# Fitting a helical minibinder to an acidic, partly hydrophobic surface

Carboxylates are costly to bury, while nonpolar side chains benefit from cover. A binder for the halobacterial output domain-containing protein from Natronoarchaeum must reconcile the two, because its site places a hydrophobic helical patch among aspartates and glutamates. All structures and binding effects here are computed rather than measured, and may be mistaken.

The target sequence: MPITNAPTHVDFDAAAATELAREQSDDRVIVAAEYTVEEFQVLYASDRVLEEYDDPGALDDVGDRLHSYMHVDFTERKLFEDLYPPAKETRGFVTYTDYTTVVRVLDGAEGLYLSFEPGVAVTPIVDEVADIVTQ

The starting 86-residue binder: SEAERRIREIREELERIVEELEEMVEELGDKALELYLEGLEEDFEIFKKAVEEGESPKRIFRYARLAFNYADILRQKIEIVRRRRQ

Here is the predicted structure of the unmutated complex.
Amino acid sequence: MPITNAPTHVDFDAAAATELAREQSDDRVIVAAEYTVEEFQVLYASDRVLEEYDDPGALDDVGDRLHSYMHVDFTERKLFEDLYPPAKETRGFVTYTDYTTVVRVLDGAEGLYLSFEPGVAVTPIVDEVADIVTQ
Amino acid sequence: SEAERRIREIREELERIVEELEEMVEELGDKALELYLEGLEEDFEIFKKAVEEGESPKRIFRYARLAFNYADILRQKIEIVRRRRQ
């Protein structure tokens, strides 16, 4: 059974955003997590993630490491807004790798992390997720 | 205790780092560096609040890791700006 946890750290409907991402990707979300400057929580992890991490501590360590880099996103968004004055908000970041495509969608000091299997067309998903995140 | 001693050592180290980076950023006057510094200062305040409120050592060390990583990023950015001014 995949992991599913209720969001507790962000105001936007992270559960609805996660379900939308799963539906629109044909269930190819690997991990969904909520985060702020100080907190990080996995909301969804697919069965493949659970099978790869036999040690619960290993999964927690990966999440902590991810968070230590991602919490800087809230500064990075401000920098892009300063560089591109017509832009009022940075919606997020996309990282394409040969192993996964990672989407991070932001609203203020809150964020939603979504990783997908490679090859998922993420642009329309980002648009719909951002609509939920910024309500 | 050993956790309390480590926490004091970490607090002192973070304070020195933040003060050093504040001085460097002020000297350079770069807008982007100022935004990074604000984020680092927020991390340090979160760490200090956790110590004051008596949060578990595990959580306090986690906040310290956030602050140290942020400081390392800011230091790298500062070095880039300094080299461009040579």
């Amino acid at each position: 059974m995949p992991i599913t946890n209720a969001p507790t750290h962000v105001d936007f409907d992270a559960a609805a955003a996660t379900e939308l991402a799963r539906e629109q990707s044909d269930d190819r979300v690997i991990v969904a997590a909520e985060y702020t400057v100080e907190e990080f929580q996995v909301l969804y992890a697919s069965d493949r993630v659970l099978e790869e991490y036999d040690d619960p501590g290993a999964l927690d360590d990966v999440g902590d490491r991810l968070h230590s880099y991602m919490h800087v996103d809230f500064t990075e968004r401000k920098l892009f807004e300063d560089l591109y004055p017509p832009a009022k908000e940075t919606r997020g970041f996309v990282t394409y790798t040969d192993y996964t495509t990672v989407v991070r969608v932001l609203d203020g000091a809150e964020g939603l992390y979504l990783s997908f299997e490679p090859g998922v067309a993420v642009t329309p998903i980002v648009d719909e997720v951002a609509d939920i995140v910024t309500q | 205790s050993e956790a309390e001693r480590r926490i004091r050592e970490i607090r002192e180290e973070l304070e020195r780092i933040v003060e050093e980076l504040e001085e460097m950023v002020e000297e350079l006057g770069d807008k982007a560096l100022e935004l990074y510094l604000e984020g680092l200062e927020e991390d340090f305040e979160i760490f200090k609040k956790a110590v004051e409120e008596g949060e578990s050592p595990k959580r306090i060390f986690r906040y310290a890791r956030l602050a140290f990583n942020y400081a390392d990023i800011l230091r790298q950015k500062i070095e880039i700006v300094r080299r461009r001014r040579q």

Substitutions always refer to the binder, whose helices 2 and 3 form the interface. Each variant is built on the current lead, the best design so far, and compared with it.

## The site around target H71

The first variant is Y36I/R59Y/R62T/Y70K. Binder Y36 packs on target T75, E76 and L79, Y70 packs on target H71 and V72, and the arginines pair with target E39 and D64. The variant is predicted to engage the target far less strongly than the starting design, and has no reliable pose. Removing aromatic packing and salt bridges together may be too much.

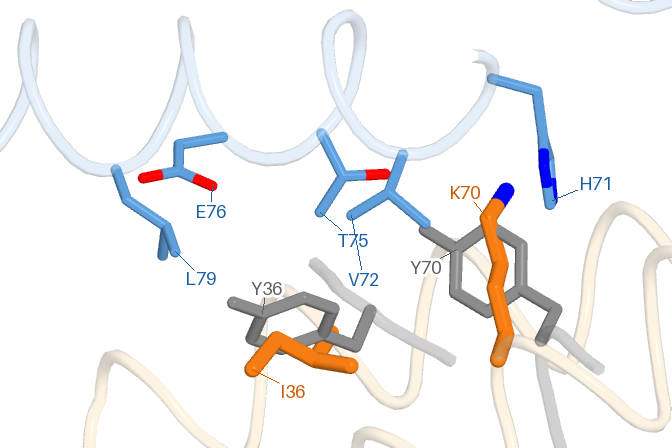
Y36I and Y70K near target H71, V72, T75, E76 and L79, with old side chains gray, new ones orange and target residues blue. Dashes in these pictures mark polar contacts in a single prediction; only those that persist from model to model count as bonds in the text.

In D43L/I46F/Y63L/Y70T, the original D43, Y63 and Y70 hydrogen-bond to target H71, E39 and T75 respectively, and I46 rests on target E38. Predicted binding holds steady. Binder L43 and F46 now pack on target V37, L63 stays on target E38, and T70 only grazes the surface. New nonpolar contact may offset the lost hydrogen bonds, but the lead stays.

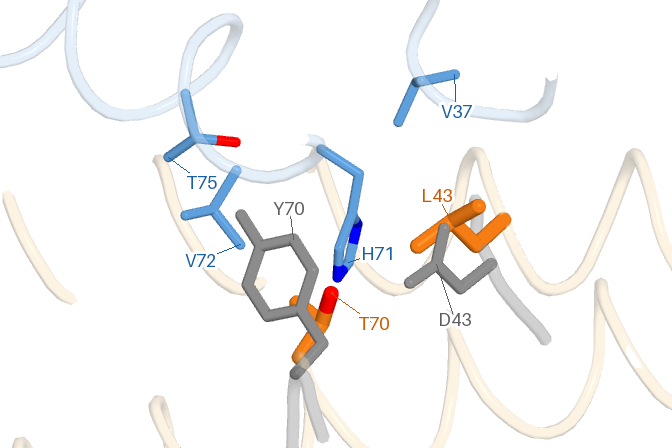
Y70T and D43L beside target V37, H71, V72 and T75.

K31R/L66H changes a lysine paired with target D82 and a leucine lying on target H67, S68 and H71. The modeled complex is essentially unaffected. Binder R31 keeps the salt bridge, and H66 keeps the packing while hydrogen-bonding to target H67. Both seem to fill the old roles, and neither is adopted here.

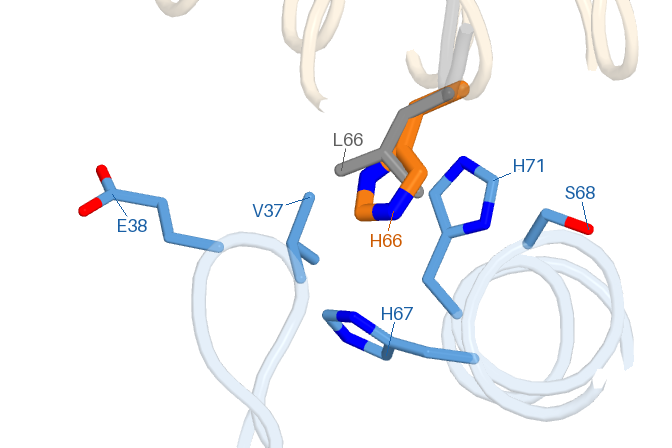
L66H among target V37, E38, H67, S68 and H71.

G39R/R65L/L66N/Y70K replaces a glycine close to target T75, an arginine paired with target D64, and the central packing residues L66 and Y70. This variant is expected to bind far more weakly than the lead. Its placement is uncertain, though an arginine could plausibly crowd the space left by glycine.

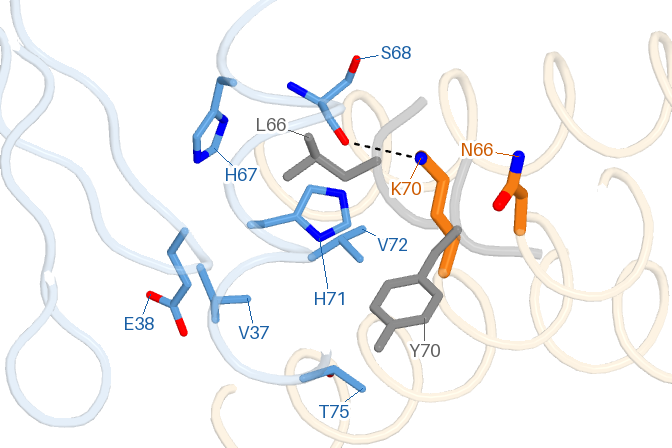
Y70K and L66N near target H67, S68, H71, V72 and T75.

A67V/Y70D alters an alanine with no lasting target contact and the tyrosine covering target H71 and V72. Predicted binding weakens, and no dependable pose emerges. Aspartate offers little nonpolar surface and adds negative charge near an acidic target, although the valine could also contribute.

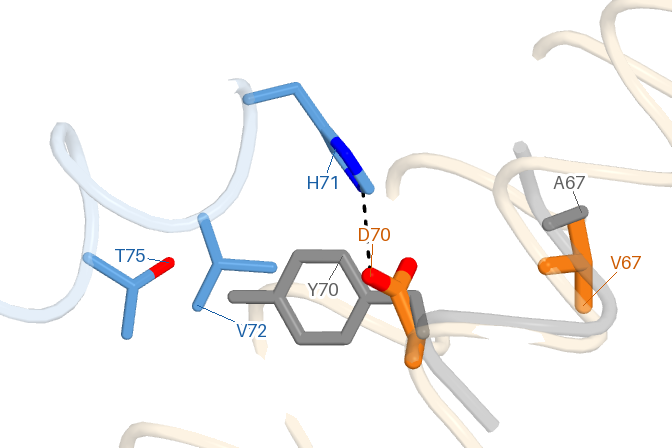
Y70D and A67V, shown with target H71, V72 and T75.

In K31D/I46P/L66M/Y70F, the outgoing residues contact target D82, E38, H67 and H71, among others. The modeled complex is destabilized and its geometry uncertain. Binder D31 would face a like charge and proline tends to disrupt helices, so the milder changes at 66 and 70 cannot be judged.

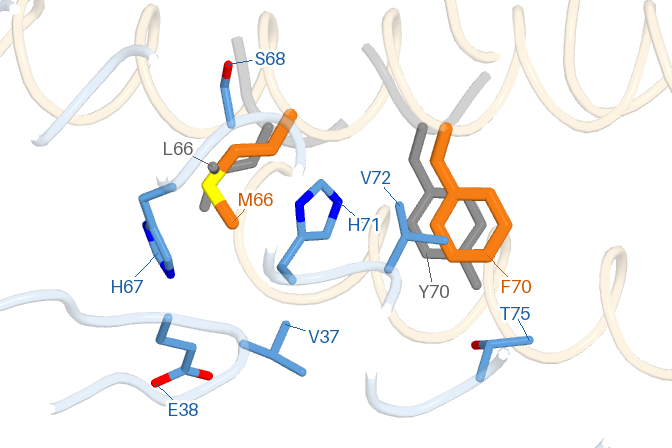
L66M and Y70F near target H67, S68, H71, V72 and T75.

## Helix 2 and its neighbors

K31R/Y36L changes the partner of target D82 and the tyrosine that packs on target T75 and L79 and hydrogen-bonds to target E76. The variant is predicted to engage less strongly than the lead, with no trustworthy pose. Since K31R was tolerated earlier, suspicion falls on Y36L, which removes both a broad ring and its hydroxyl.

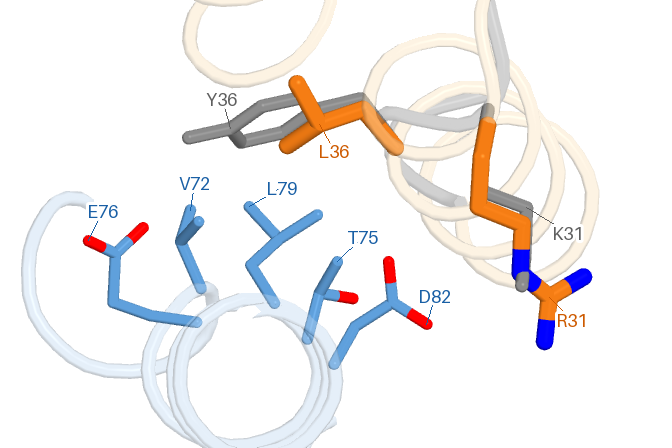
Y36L and K31R alongside target V72, T75, E76, L79 and D82.

D43N/Y63K/L66R/Y70I replaces residues that hydrogen-bond to target H71, E39 and T75, plus the leucine on target H67 and S68. Computed binding weakens, and the binder finds no convincing position. Arginine may fit poorly at the closely packed position 66, but the cause is unresolved.

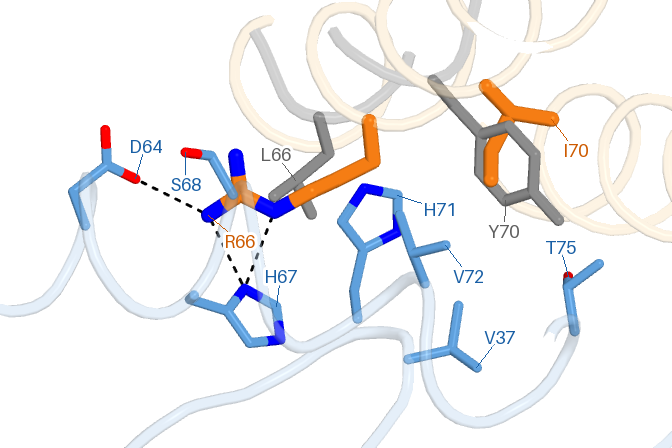
L66R and Y70I near target D64, H67, S68, H71 and V72.

K31R/E42T changes the lysine at target D82 and a glutamate resting on target V37. The complex is about as stable as before in the model. Binder R31 preserves the salt bridge, while the shorter T42 hardly reaches target V37, suggesting that this contact matters little. The starting design remains the lead.

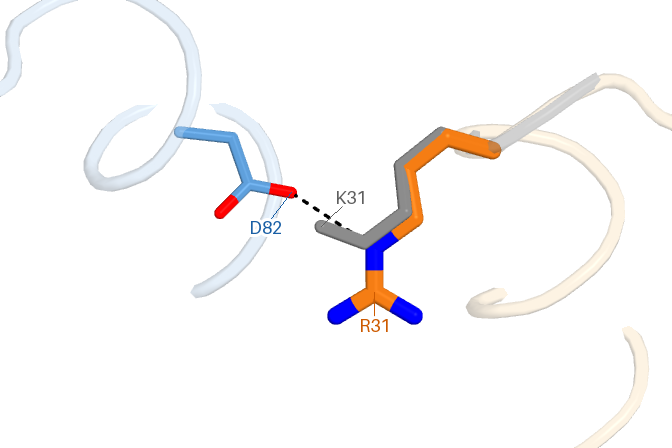
K31R opposite target D82.

## Helix 3 along target H67 to V72

K31R/G39A/L66H/N69V revisits the partners of target D82 and H67, and changes the glycine near target T75 and an asparagine hydrogen-bonded to the backbone of target S68. The variant is predicted to engage more strongly and becomes the current lead. Binder H66 hydrogen-bonds to the backbone of target V37, and I73 gains packing on target V72. Binder R62 trades target D64 and H67 for E39.

Because K31R/L66H alone was neutral, G39A or N69V probably matters, perhaps in combination with that pair. Both new residues touch the target only lightly, so they may act by adjusting how the helices sit. Alanine also favors a helix more than glycine does.

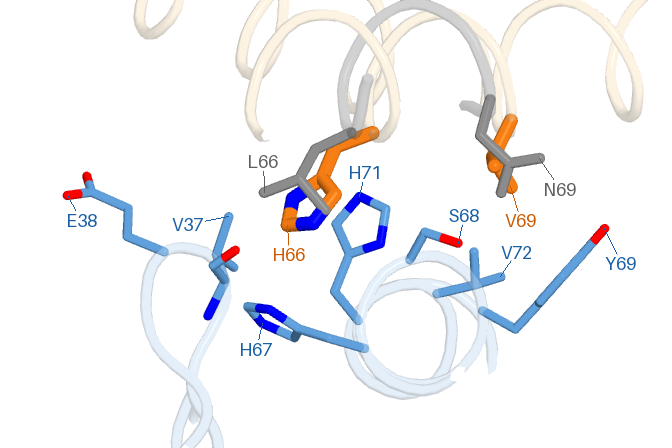
L66H and N69V among target V37, H67, S68, Y69 and V72.

In I46F/K58Q/R62K/Y70H, the original I46 lies on target E38, K58 skims target D64, R62 pairs with target E39, and Y70 covers target H71, V72 and T75. Predicted binding weakens. Binder F46 reaches target V37, K62 moves to target H67, H70 hydrogen-bonds to target H71 and T75, and Q58 has no steady partner. Lost charge at 58 or greater polarity at 70 may outweigh the new contacts.

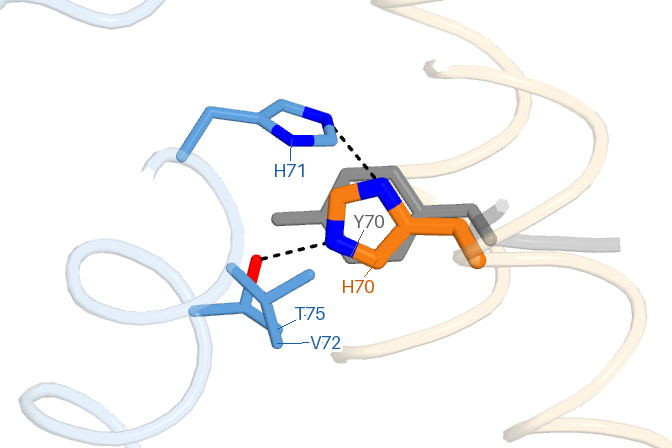
Y70H beside target H71, V72 and T75.

I60V/R62K/Y63L/Y70I changes an isoleucine with no stable target contact, the arginine at target E39, and the tyrosines on target E38 and H71. The modeled complex is stabilized, and all four substitutions enter the lead. Binder K62 pairs with target D64 and hydrogen-bonds to target H67, while I70 packs on target H71 and V72. Binder L63 only brushes target E38, with which R59 now forms a salt bridge.

The basic side chains seem better distributed among the acids. R62K and Y70I each appeared earlier in a variant predicted to be weaker, so context evidently matters.

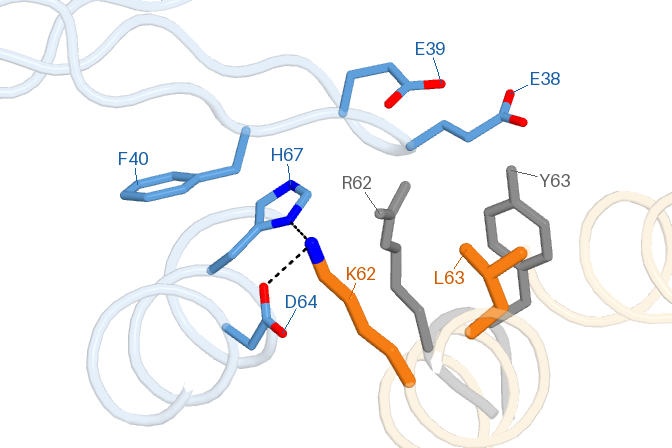
R62K and Y63L near target E38, E39, F40, D64 and H67.

## The loop from target V37 to E39 and the adjoining helix

D43Y/R59N/H66F/I70V replaces the aspartate bonded to target H71, the arginine paired with target E38 and E39, the histidine bonded to target V37 and S68, and the isoleucine on target V72. The variant is predicted to engage far less strongly than the lead and lacks a credible pose. Phenylalanine cannot reproduce histidine's hydrogen bonds, nor asparagine the arginine's charge, and these losses probably compound.

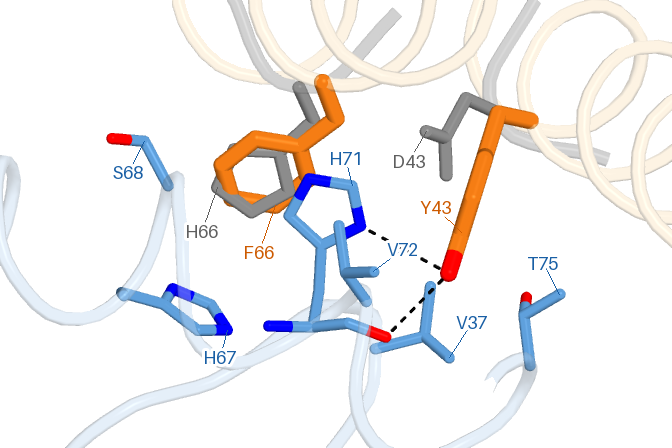
H66F and D43Y among target V37, H67, S68 and H71.

In E42F/R59Q/K62Q/I70V, the original E42 grazes target V37, R59 and K62 pair with target E38, E39 and D64, and I70 packs on target H71 and V72. Expected binding weakens. Binder F42 packs on target V37 and Q62 hydrogen-bonds to the backbone of target D64, but Q59 and V70 scarcely reach their partners. Neutral amides and a smaller side chain likely give up both electrostatic attraction and packing.

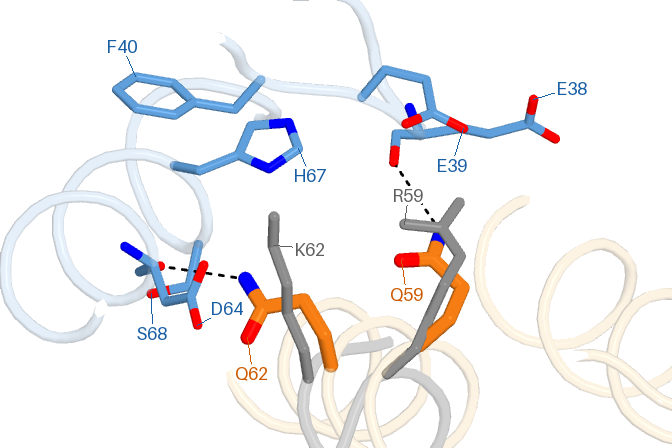
K62Q and R59Q near target E38, E39, D64 and H67.

R59M/K62M/R65N/V69A changes those same basic residues, along with binder R65, which hydrogen-bonds to target D64 and S68, and binder V69, which rests on target Y69. The modeled complex is greatly destabilized, with no reliable arrangement. Stripping positive charge from helix 3 is a likely cause, since methionine has the reach of a basic side chain but cannot pair with a carboxylate.

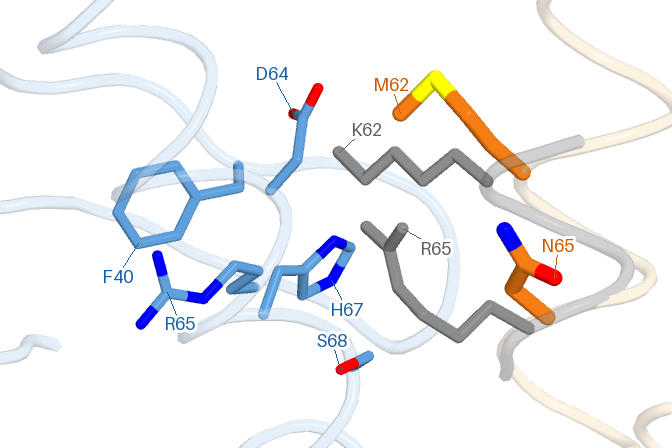
K62M and R65N near target F40, D64, R65, H67 and S68.

## The rims at target D60 and L79

L35I/K58R changes a leucine packed on target K78 and L79 and a lysine paired with target D61. The variant is predicted to engage more strongly and becomes the lead. Binder I35 keeps target L79, Y36 gains packing on target V72, and R58 pairs with target D60 and D64, while K62 loses its salt bridge. Arginine's broad guanidinium group may suit neighboring carboxylates, although the two substitutions are not separated here.

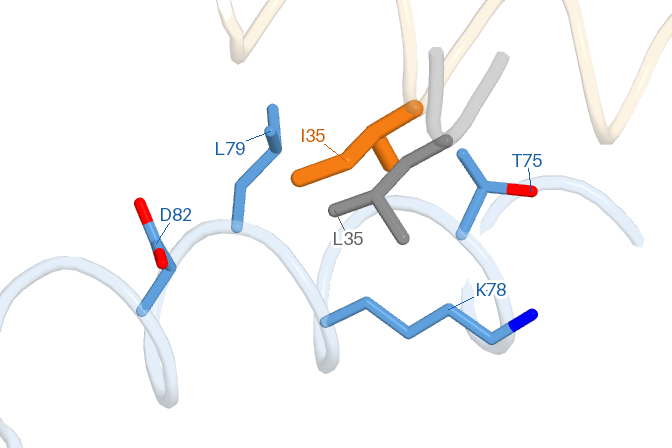
L35I beside target T75, K78, L79 and D82.

A32M/R58K/H66R/K77R alters light contacts with target L79 and E76, the arginine at target D60 and D64, and the histidine bonded to target V37 and S68. Predicted binding weakens sharply, leaving the pose uncertain. As with L66R, arginine may be too long for this pocket, but the other changes could share the cost.

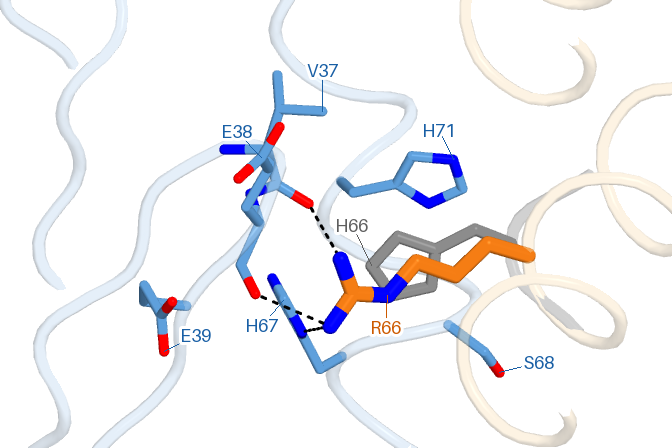
H66R among target V37, E38, H67, S68 and H71.

R58K/R59K exchanges the arginines paired with target D60 and D64 and with target E38 and E39. The modeled complex is destabilized, so the lead stands. Binder K58 keeps only target D64 and K59 only target E39, though K62 regains its salt bridge. Net charge is unchanged, which suggests that arginine's shape and hydrogen bonding matter at one or both positions.

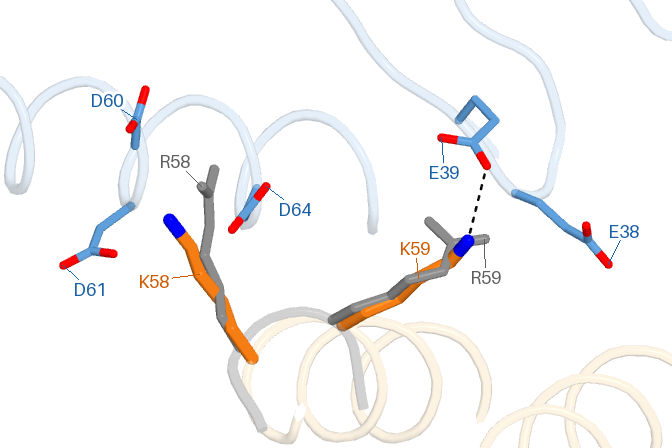
R58K and R59K facing target E38, E39, D60, D61 and D64.

## What this target wants

The best design carries K31R/L35I/G39A/K58R/I60V/R62K/Y63L/L66H/N69V/Y70I. It has a confidently modeled interface and is predicted to bind far better than the starting design.

Its sequence: SEAERRIREIREELERIVEELEEMVEELGDRALEIYLEALEEDFEIFKKAVEEGESPRRVFKLARHAFVIADILRQKIEIVRRRRQ

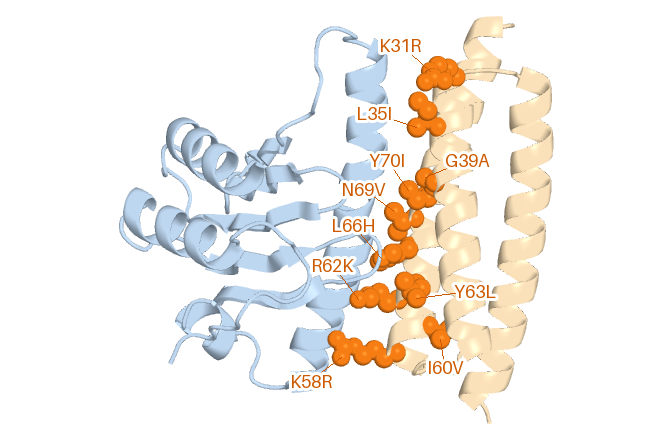
The whole final complex, with the target pale blue, the binder pale orange and side chains that differ from the start as orange spheres.

The predictions favor basic side chains facing the target's acids: arginines at binder 58 and 59 for target D60, D64, E38 and E39, and lysine or arginine at 31 for target D82. Lysine at 62 and arginine at 65 line the target helix from D64 to S68.

In the center, they favor histidine at binder 66, which both packs and hydrogen-bonds, with aspartate at 43 meeting target H71. Binder Y36 covers target V72, T75 and L79 and bonds to target E76. Compact nonpolar residues complete the fit: binder I35 on target L79, A39 on target T75, V69 on target Y69, and I70 and I73 on target V72.

The models argue against neutralizing the basic face of helix 3, replacing binder Y36 with an aliphatic residue, or putting arginine at 66 or a charge at 70. Most of these preferences come from combined substitutions, so each is an inference that may depend on its neighbors.